Q: The target is the biotin carboxyl carrier protein of acetyl-CoA carboxylase from Saccharopolyspora shandongensis.

Target sequence: MAETIQADMGANVWKILVKQGDRVENEEPLMILEAMKMEIPILAEESGTVVALRVAEGDSVAPGQALVDFETE

Starting nanobody, numbered sequentially along the chain: QVQLVESGGGSVQAGGSLRLSCVASGDTHSIWVLGWFRQAPGKEREGVAALHLIIRATYYADSVKGRFTVSLDNAKNTVYLQMNSLKPEDTALYYCAAALVGTMDYLEPDNYDYWGQGTQVTVSA

Co-folded model of the target and the binder:
Amino acid sequence: MAETIQADMGANVWKILVKQGDRVENEEPLMILEAMKMEIPILAEESGTVVALRVAEGDSVAPGQALVDFETE
Amino acid sequence: QVQLVESGGGSVQAGGSLRLSCVASGDTHSIWVLGWFRQAPGKEREGVAALHLIIRATYYADSVKGRFTVSLDNAKNTVYLQMNSLKPEDTALYYCAAALVGTMDYLEPDNYDYWGQGTQVTVSA
Repeated sequence: MAETIQADMGANVWKILVKQGDRVENEEPLMILEAMKMEIPILAEESGTVVALRVAEGDSVAPGQALVDFETE
Repeated sequence: QVQLVESGGGSVQAGGSLRLSCVASGDTHSIWVLGWFRQAPGKEREGVAALHLIIRATYYADSVKGRFTVSLDNAKNTVYLQMNSLKPEDTALYYCAAALVGTMDYLEPDNYDYWGQGTQVTVSA
């Protein structure tokens, strides 16, 4: 099942921990956003595969902005 | 609950080396950062080195760069601090600390949630 993971708030993309095609487990961190010196982890909510990255490290993102296209199993 | 136990301290002459160990136990899955701190008599506790377990990055105070190395043995839940080219100024009580996800600035002691009891390092001239 295809899903798009979105930012909940404005933030900067600090670290991307996965690449296109990676298989990940439930609750595995996909990336870390930063706002006001706070780490904001973006976790996989189900096991699956990273289909595409919609952002790059250093990007600023807005609430609702697409981060990762994900195929849940 | 996380428990941290340091070891490996001792006395050494200037120019010498020591390796400190910190064994983590308990709810270790929640730890995102492990750090080493030190406190000399009459001074405030200061950050020495840190290892971010998620992004696999290391951080060092300027005063120890090139001399100290932090590393992890994941199978033993043990973080190490290799201290080379020791100076009398490195004399201090050394602490291991753990931080959960939350705030950046990994050498700031106020950002750490769990602390060990410390191990003494004494460097004679």

Structures and binding effects here are computed, so experiments might show something different.

Does W32F/I55R improve the binder's affinity?

A: No, predicted affinity drops. In the starting design, Trp32 in CDR1 rests against the target's Ile32, Glu39 and Pro41, while Ile55 in CDR2 meets its Trp14 and Lys15. A smaller ring may cover less surface, and arginine may be repelled by that lysine, but the mutant cannot be placed reliably enough to tell.

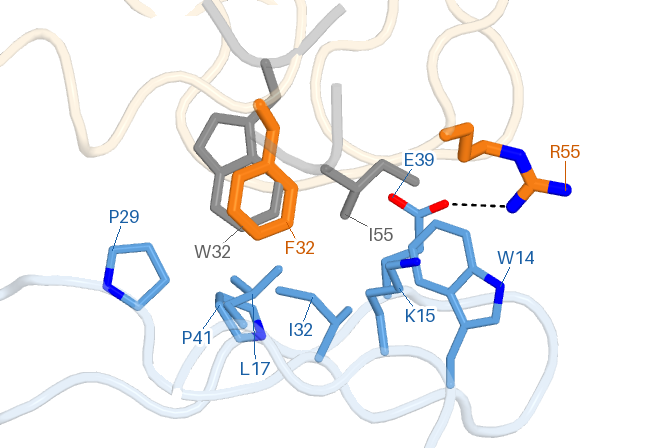
W32F/I55R, with old side chains gray, new ones orange and target residues blue, including Trp14, Lys15, Ile32, Glu39 and Pro41. Throughout, dashed lines are the polar contacts of just the one model drawn; the text follows the consensus of the predictions, so the two can differ.

Q: What is the predicted effect of I55T/G102F?

A: Negative. The binder's Gly102, in CDR3, shares a backbone hydrogen bond with target Glu39, and a phenyl ring could crowd that close approach. Threonine also offers target Trp14 less hydrophobic surface than isoleucine. The new contacts are uncertain.

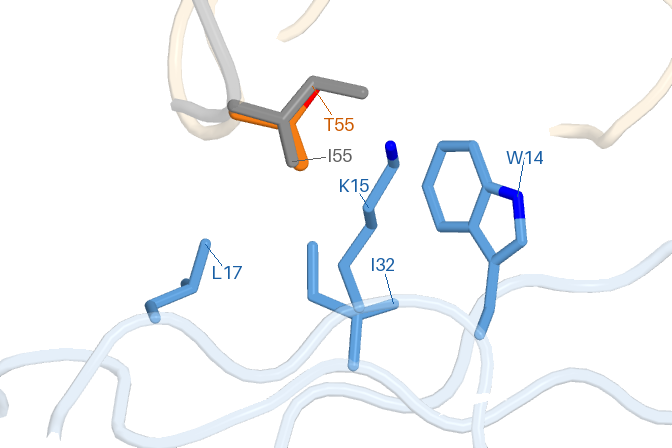
I55T beside target Trp14 and Lys15.

Q: What is the expected effect of W32R/M104F?

A: Binding is expected to stay about the same, so the starting design remains the incumbent. Binder Arg32 only grazes target Pro41, giving up the tryptophan's broad contact. In CDR3, Phe104 keeps methionine's contacts with target Trp14, Glu34, Lys37 and Glu39 and adds Met38, but lacks its backbone hydrogen bond to Lys37. Gains and losses may cancel.

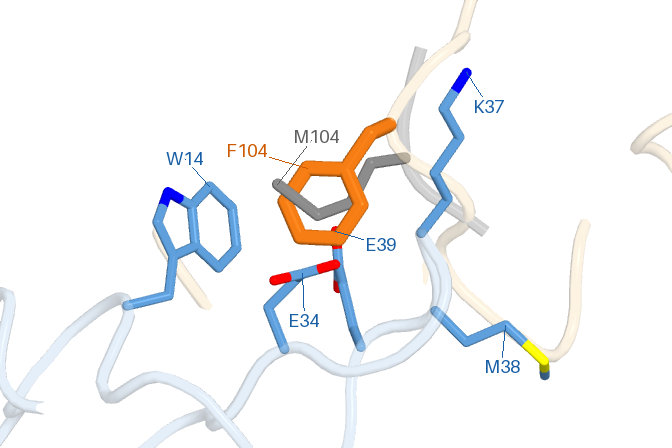
M104F among target Trp14, Glu34, Lys37, Met38 and Glu39.

Q: Is the G102A/Y106E mutant a stronger binder?

A: No, it is predicted to be weaker. The incumbent's Tyr106, in CDR3, lies against target Trp14 and hydrogen-bonds to Glu39. No dependable pose emerges, but glutamate would remove the ring and bring like charges together, while alanine may hinder the neighboring backbone pairing.

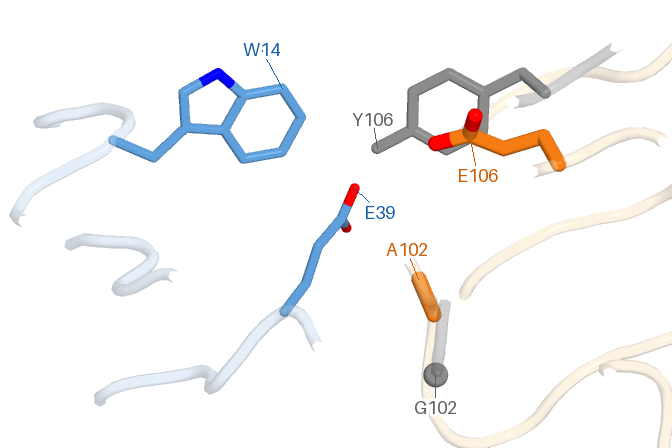
G102A/Y106E near target Trp14 and Glu39.

Q: What happens when the binder carries H52G/Y106K?

A: Modelled binding deteriorates. Both His52, in CDR2, and Tyr106 of the incumbent hydrogen-bond to target Glu39. Glycine has no side chain to offer, and a flexible lysine may replace tyrosine poorly despite its complementary charge. How this mutant sits is unresolved.

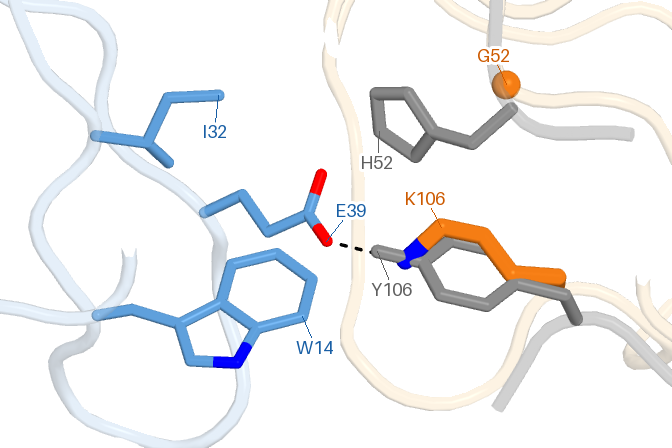
H52G/Y106K with target Trp14, Ile32 and Glu39.

Q: Does I55W/G102Q improve affinity?

A: No, computed affinity falls. Both substitutions add bulk, one beside target Trp14 and Lys15, the other where the binder's backbone meets target Glu39. Crowding is plausible, though there is no trustworthy structure to confirm it.

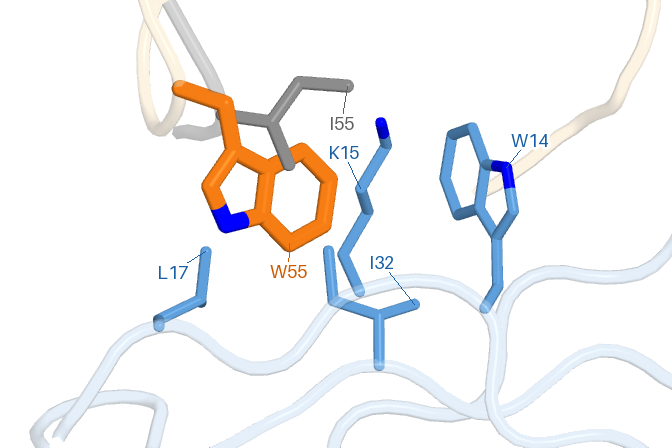
I55W laid onto the incumbent's pose, near target Trp14 and Lys15.

Q: What is the effect of H52K/T103Q?

A: Negative, by prediction. The binder gives up the histidine that bonds to target Glu39 and the CDR3 threonine that touches target Met38. The new arrangement is unclear, but hydrogen-bond geometry may matter more here than simply supplying a positive charge.

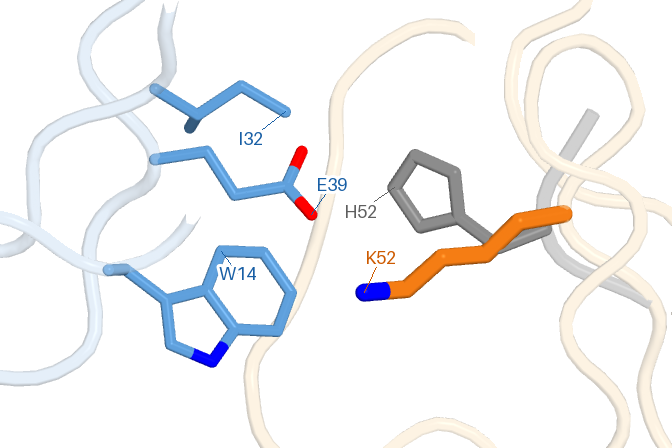
H52K overlaid on the incumbent's pose, with target Trp14, Ile32 and Glu39.

Q: What should I expect from V101F/G102E?

A: It is expected to diminish binding. The incumbent's Val101, in CDR3, sits against target Glu39 and Pro41, where phenylalanine may be too large. Glutamate at binder position 102 would add bulk and negative charge near that same acidic residue. Neither new side chain can be located with confidence.

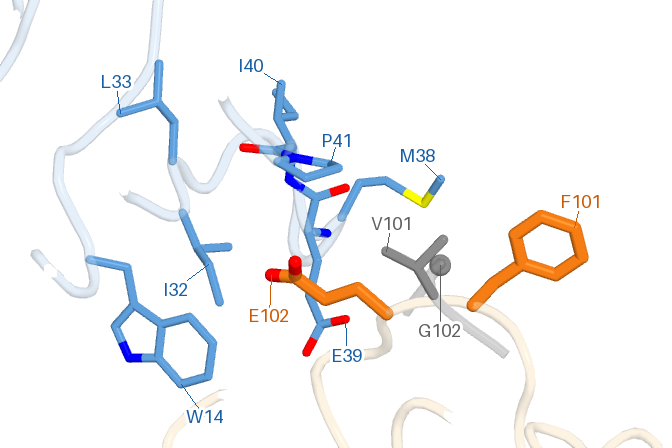
V101F/G102E laid onto the incumbent's pose, along target Met38, Glu39 and Pro41.

Q: Is I55F/G102D a stronger binder?

A: No, it is modelled as weaker, with no settled pose. Phenylalanine changes the shape facing target Trp14 and Lys15, and aspartate puts an acid near target Glu39. Every replacement of binder Gly102 so far fares worse, though always alongside another substitution.

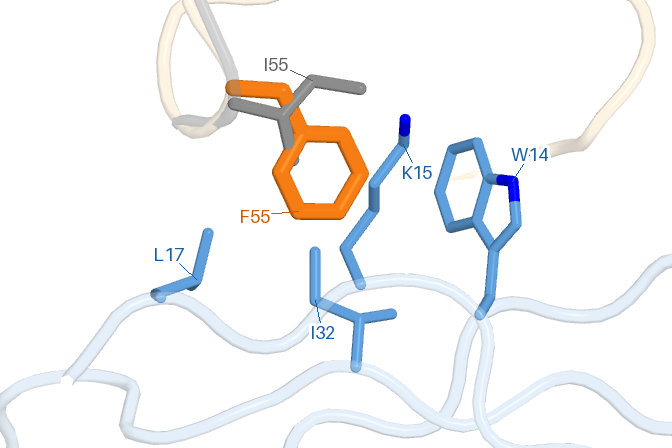
I55F overlaid on the incumbent's pose, beside target Trp14 and Lys15.

Q: What happens to binding with T103P/Y106G?

A: It is predicted to deteriorate. Proline restricts the binder's backbone where threonine meets target Met38, and glycine removes the ring and hydroxyl that engage target Trp14 and Glu39. Either could unsettle CDR3, but the mutant's contacts remain unknown.

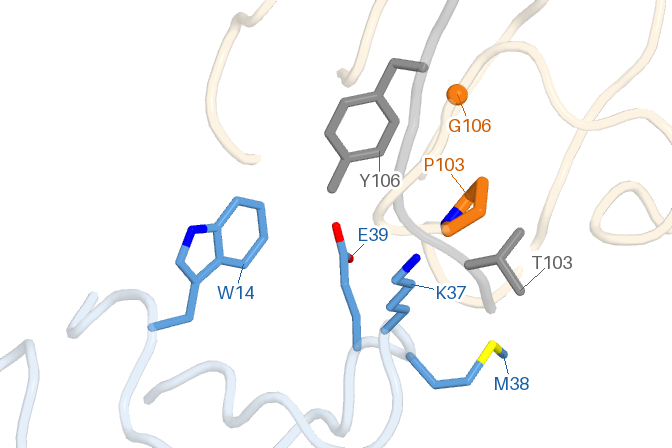
T103P/Y106G with target Trp14, Met38 and Glu39.

Q: Does T103R/M104F improve affinity?

A: Yes, predicted affinity improves greatly, and this mutant becomes the incumbent. Binder Arg103 touches target Met38, as threonine does. Phe104 lies against target Trp14, Glu34 and Lys37 and keeps the backbone bond to Lys37, though it loses contact with Glu39. Elsewhere, binder Trp32 gains a hydrogen bond to target Glu39 and His52 settles against it, while binder Val101 and Tyr106 lose some packing.

A rigid aromatic ring may suit the surface by target Trp14. Yet M104F gives no net gain when paired with W32R, so the benefit may depend on keeping the binder's Trp32, adding Arg103, or both.

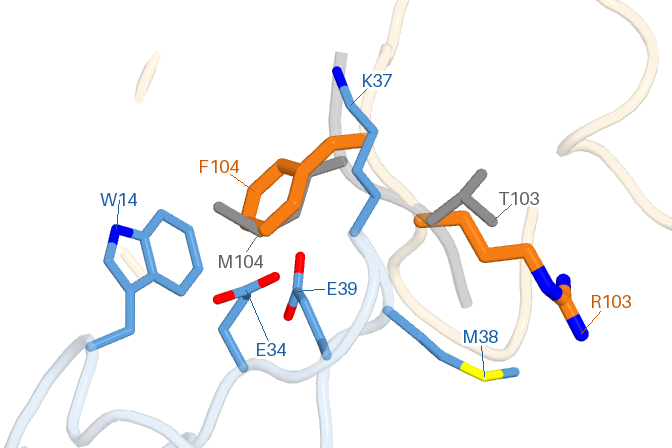
T103R/M104F among target Trp14, Glu34, Lys37 and Met38.

Q: Briefly, what is the predicted effect of I55R/F104Y?

A: Strongly negative. Arginine again replaces a hydrophobic contact beside target Lys15 with a like charge. Tyrosine adds a hydroxyl that may not fit among target Trp14, Glu34 and Lys37. The pose is uncertain, and either substitution could be responsible.

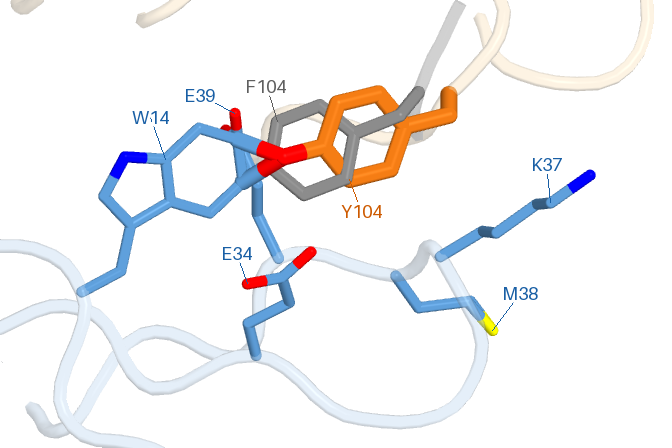
F104Y near target Trp14, Glu34 and Lys37.

Q: What is the expected effect of I54F/F104Q?

A: It is expected to diminish binding sharply. Glutamine puts a polar amide where the incumbent's ring meets target Trp14. Binder Ile54, a CDR2 residue touching target Leu17 in the starting design, becomes bulkier. Lost packing and crowding are both possible, but no reliable complex shows either.

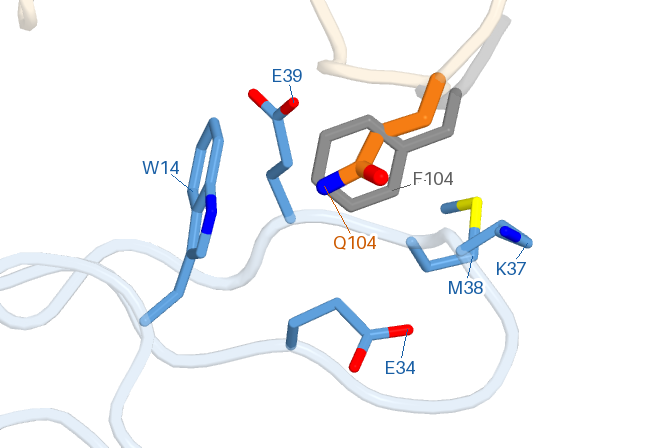
F104Q facing target Trp14, Glu34 and Lys37.

Q: Is the V101I/R103Q mutant a stronger binder?

A: No, it is predicted to be far weaker. Binder Ile101 only brushes the target, much like valine, and Gln103 still touches target Met38. Packing is lost between binder His52 and target Glu39, and between binder Phe104 and target Lys37. Arginine's charge may help near this acidic patch, but these modest changes do not fully explain so large a drop.

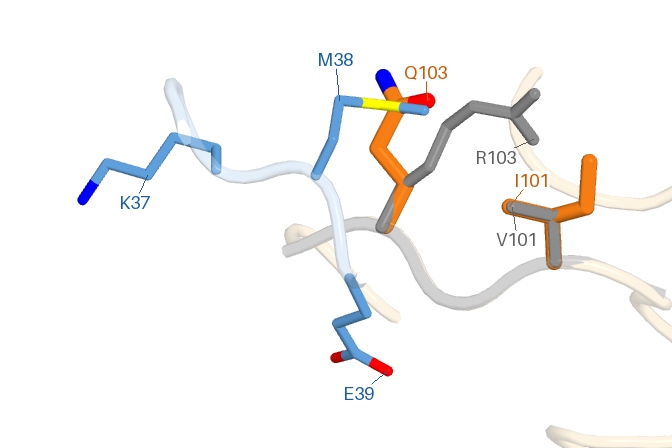
V101I/R103Q alongside target Lys37, Met38 and Glu39.

Q: What happens when the binder carries H29F/W32Y?

A: Modelled binding improves, giving a new incumbent that also retains T103R/M104F. Binder Tyr32 keeps tryptophan's hydrogen bond to target Glu39 and its contact with Pro41, but leans on Glu39 in place of Pro29 and Ile32. Binder Phe104 gains contact with target Met38, and its backbone bond moves from Lys37 to Glu39. Binder Tyr106 again rests against that glutamate.

The smaller ring may let the loops gather around target Glu39. Position 29, in CDR1, makes no lasting target contact before or after, although an indirect contribution is possible.

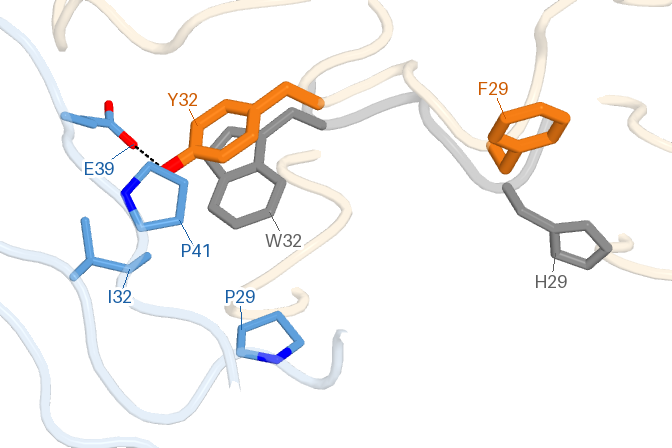
H29F/W32Y with target Pro29, Ile32, Glu39 and Pro41.

Q: Does I54K/Y106K improve affinity?

A: No, computed affinity drops steeply. The incumbent's Ile54 now rests on target Pro29 and Ile32, a hydrophobic patch probably ill suited to lysine. The second lysine removes the tyrosine that bonds to target Glu39. Where the new side chains end up is unclear.

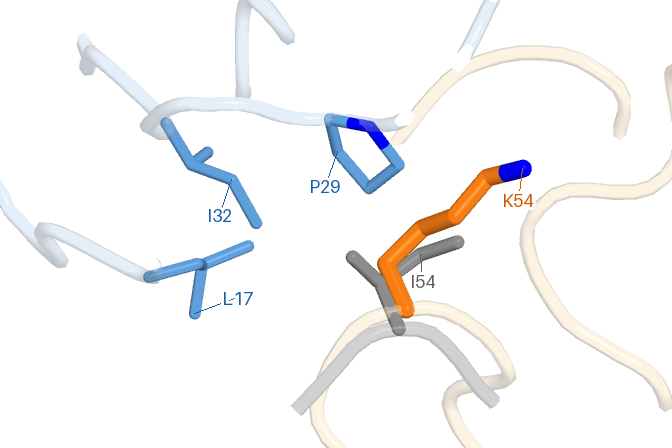
I54K near target Leu17, Pro29 and Ile32.

Q: In short, what is the effect of Y32W/R103S?

A: Strongly negative, by prediction. Binder Trp32 returns to target Pro29 and Ile32, and the backbone bond from binder Phe104 shifts back from target Glu39 to Lys37. Serine only skims target Lys37, Met38 and Glu39, whereas arginine lies against Met38. Since tryptophan is tolerated in the previous incumbent, losing arginine plausibly adds to the cost.

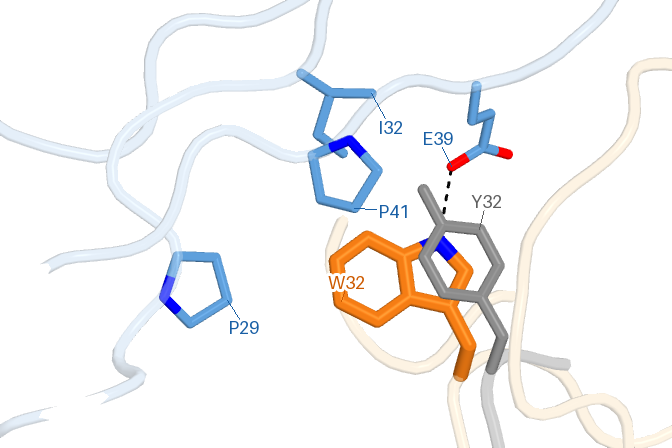
Y32W beside target Pro29, Ile32, Glu39 and Pro41.

Q: What should I expect from I54V/G102L?

A: Binding is expected to diminish greatly. Valine has less reach toward target Pro29 and Ile32, and leucine may obstruct the backbone pairing with target Glu39. Both are inferences, as the mutant has no well-defined placement.

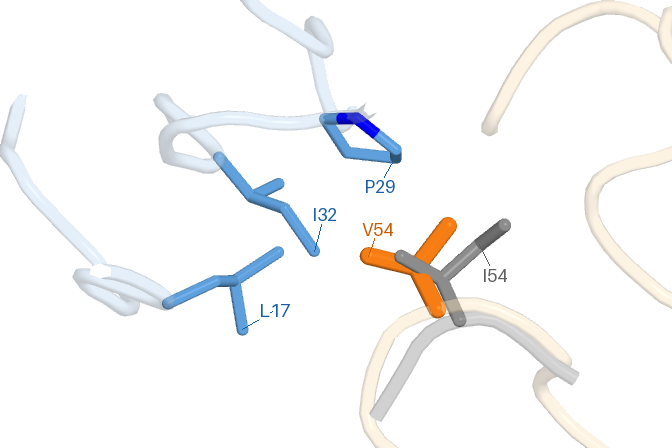
I54V with target Leu17, Pro29 and Ile32.

Q: Is F104D/Y106A a stronger binder?

A: No, it is modelled as far weaker. Binder Asp104 touches only target Lys37, with a backbone bond there, abandoning phenylalanine's contacts with Trp14, Glu34, Met38 and Glu39. Binder Ala106 makes no steady contact, so tyrosine's hydrogen bond to target Glu39 disappears too. Backbone pairing apparently cannot make up for losing both rings.

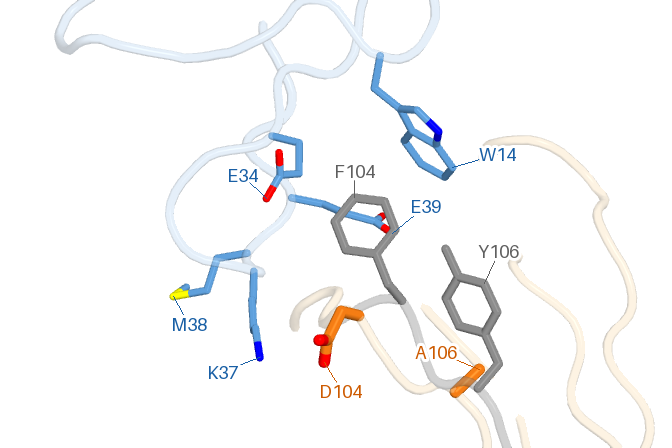
F104D/Y106A among target Trp14, Glu34, Lys37, Met38 and Glu39.

Q: Which design is best overall?

A: The one carrying H29F/W32Y/T103R/M104F. It is predicted to bind far better than the start, with moderate confidence in its interface.

Final sequence: QVQLVESGGGSVQAGGSLRLSCVASGDTFSIYVLGWFRQAPGKEREGVAALHLIIRATYYADSVKGRFTVSLDNAKNTVYLQMNSLKPEDTALYYCAAALVGRFDYLEPDNYDYWGQGTQVTVSA

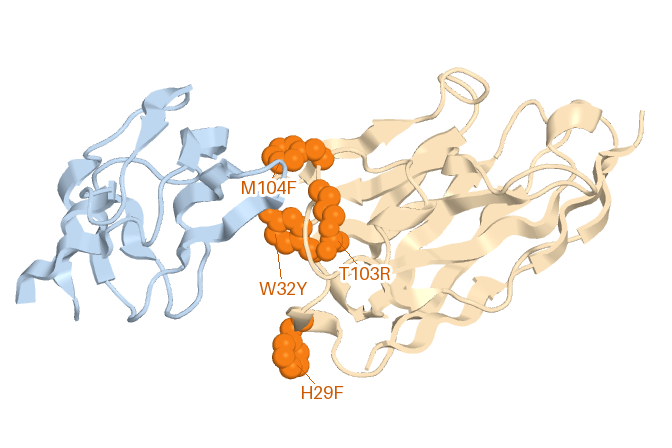
The final complex, with the target pale blue, the binder pale orange and side chains that differ from the start as orange spheres.

Q: What does this target want from a binder?

A: The predictions favor surrounding the target's Glu39, which sits on a strand, with hydrogen bonds from the binder's Tyr32, His52 and Tyr106 side chains and the backbone of Gly102 and Phe104. They favor an aromatic ring at binder position 104 beside target Trp14, and a long, positive arginine at 103 that joins Val101 against target Met38. Medium-sized hydrophobic residues complete the interface, with binder Ile54 on target Pro29 and Ile32, and binder Ile55 on target Trp14 and Lys15.

They disfavor adding a side chain at binder position 102, placing charges at 54 or 55, putting glutamine or aspartate at 104, and replacing His52 or Tyr106, even with lysine. Because the substitutions all come in pairs, these preferences are inferred from combinations, and the best supported are keeping Gly102 and Tyr106.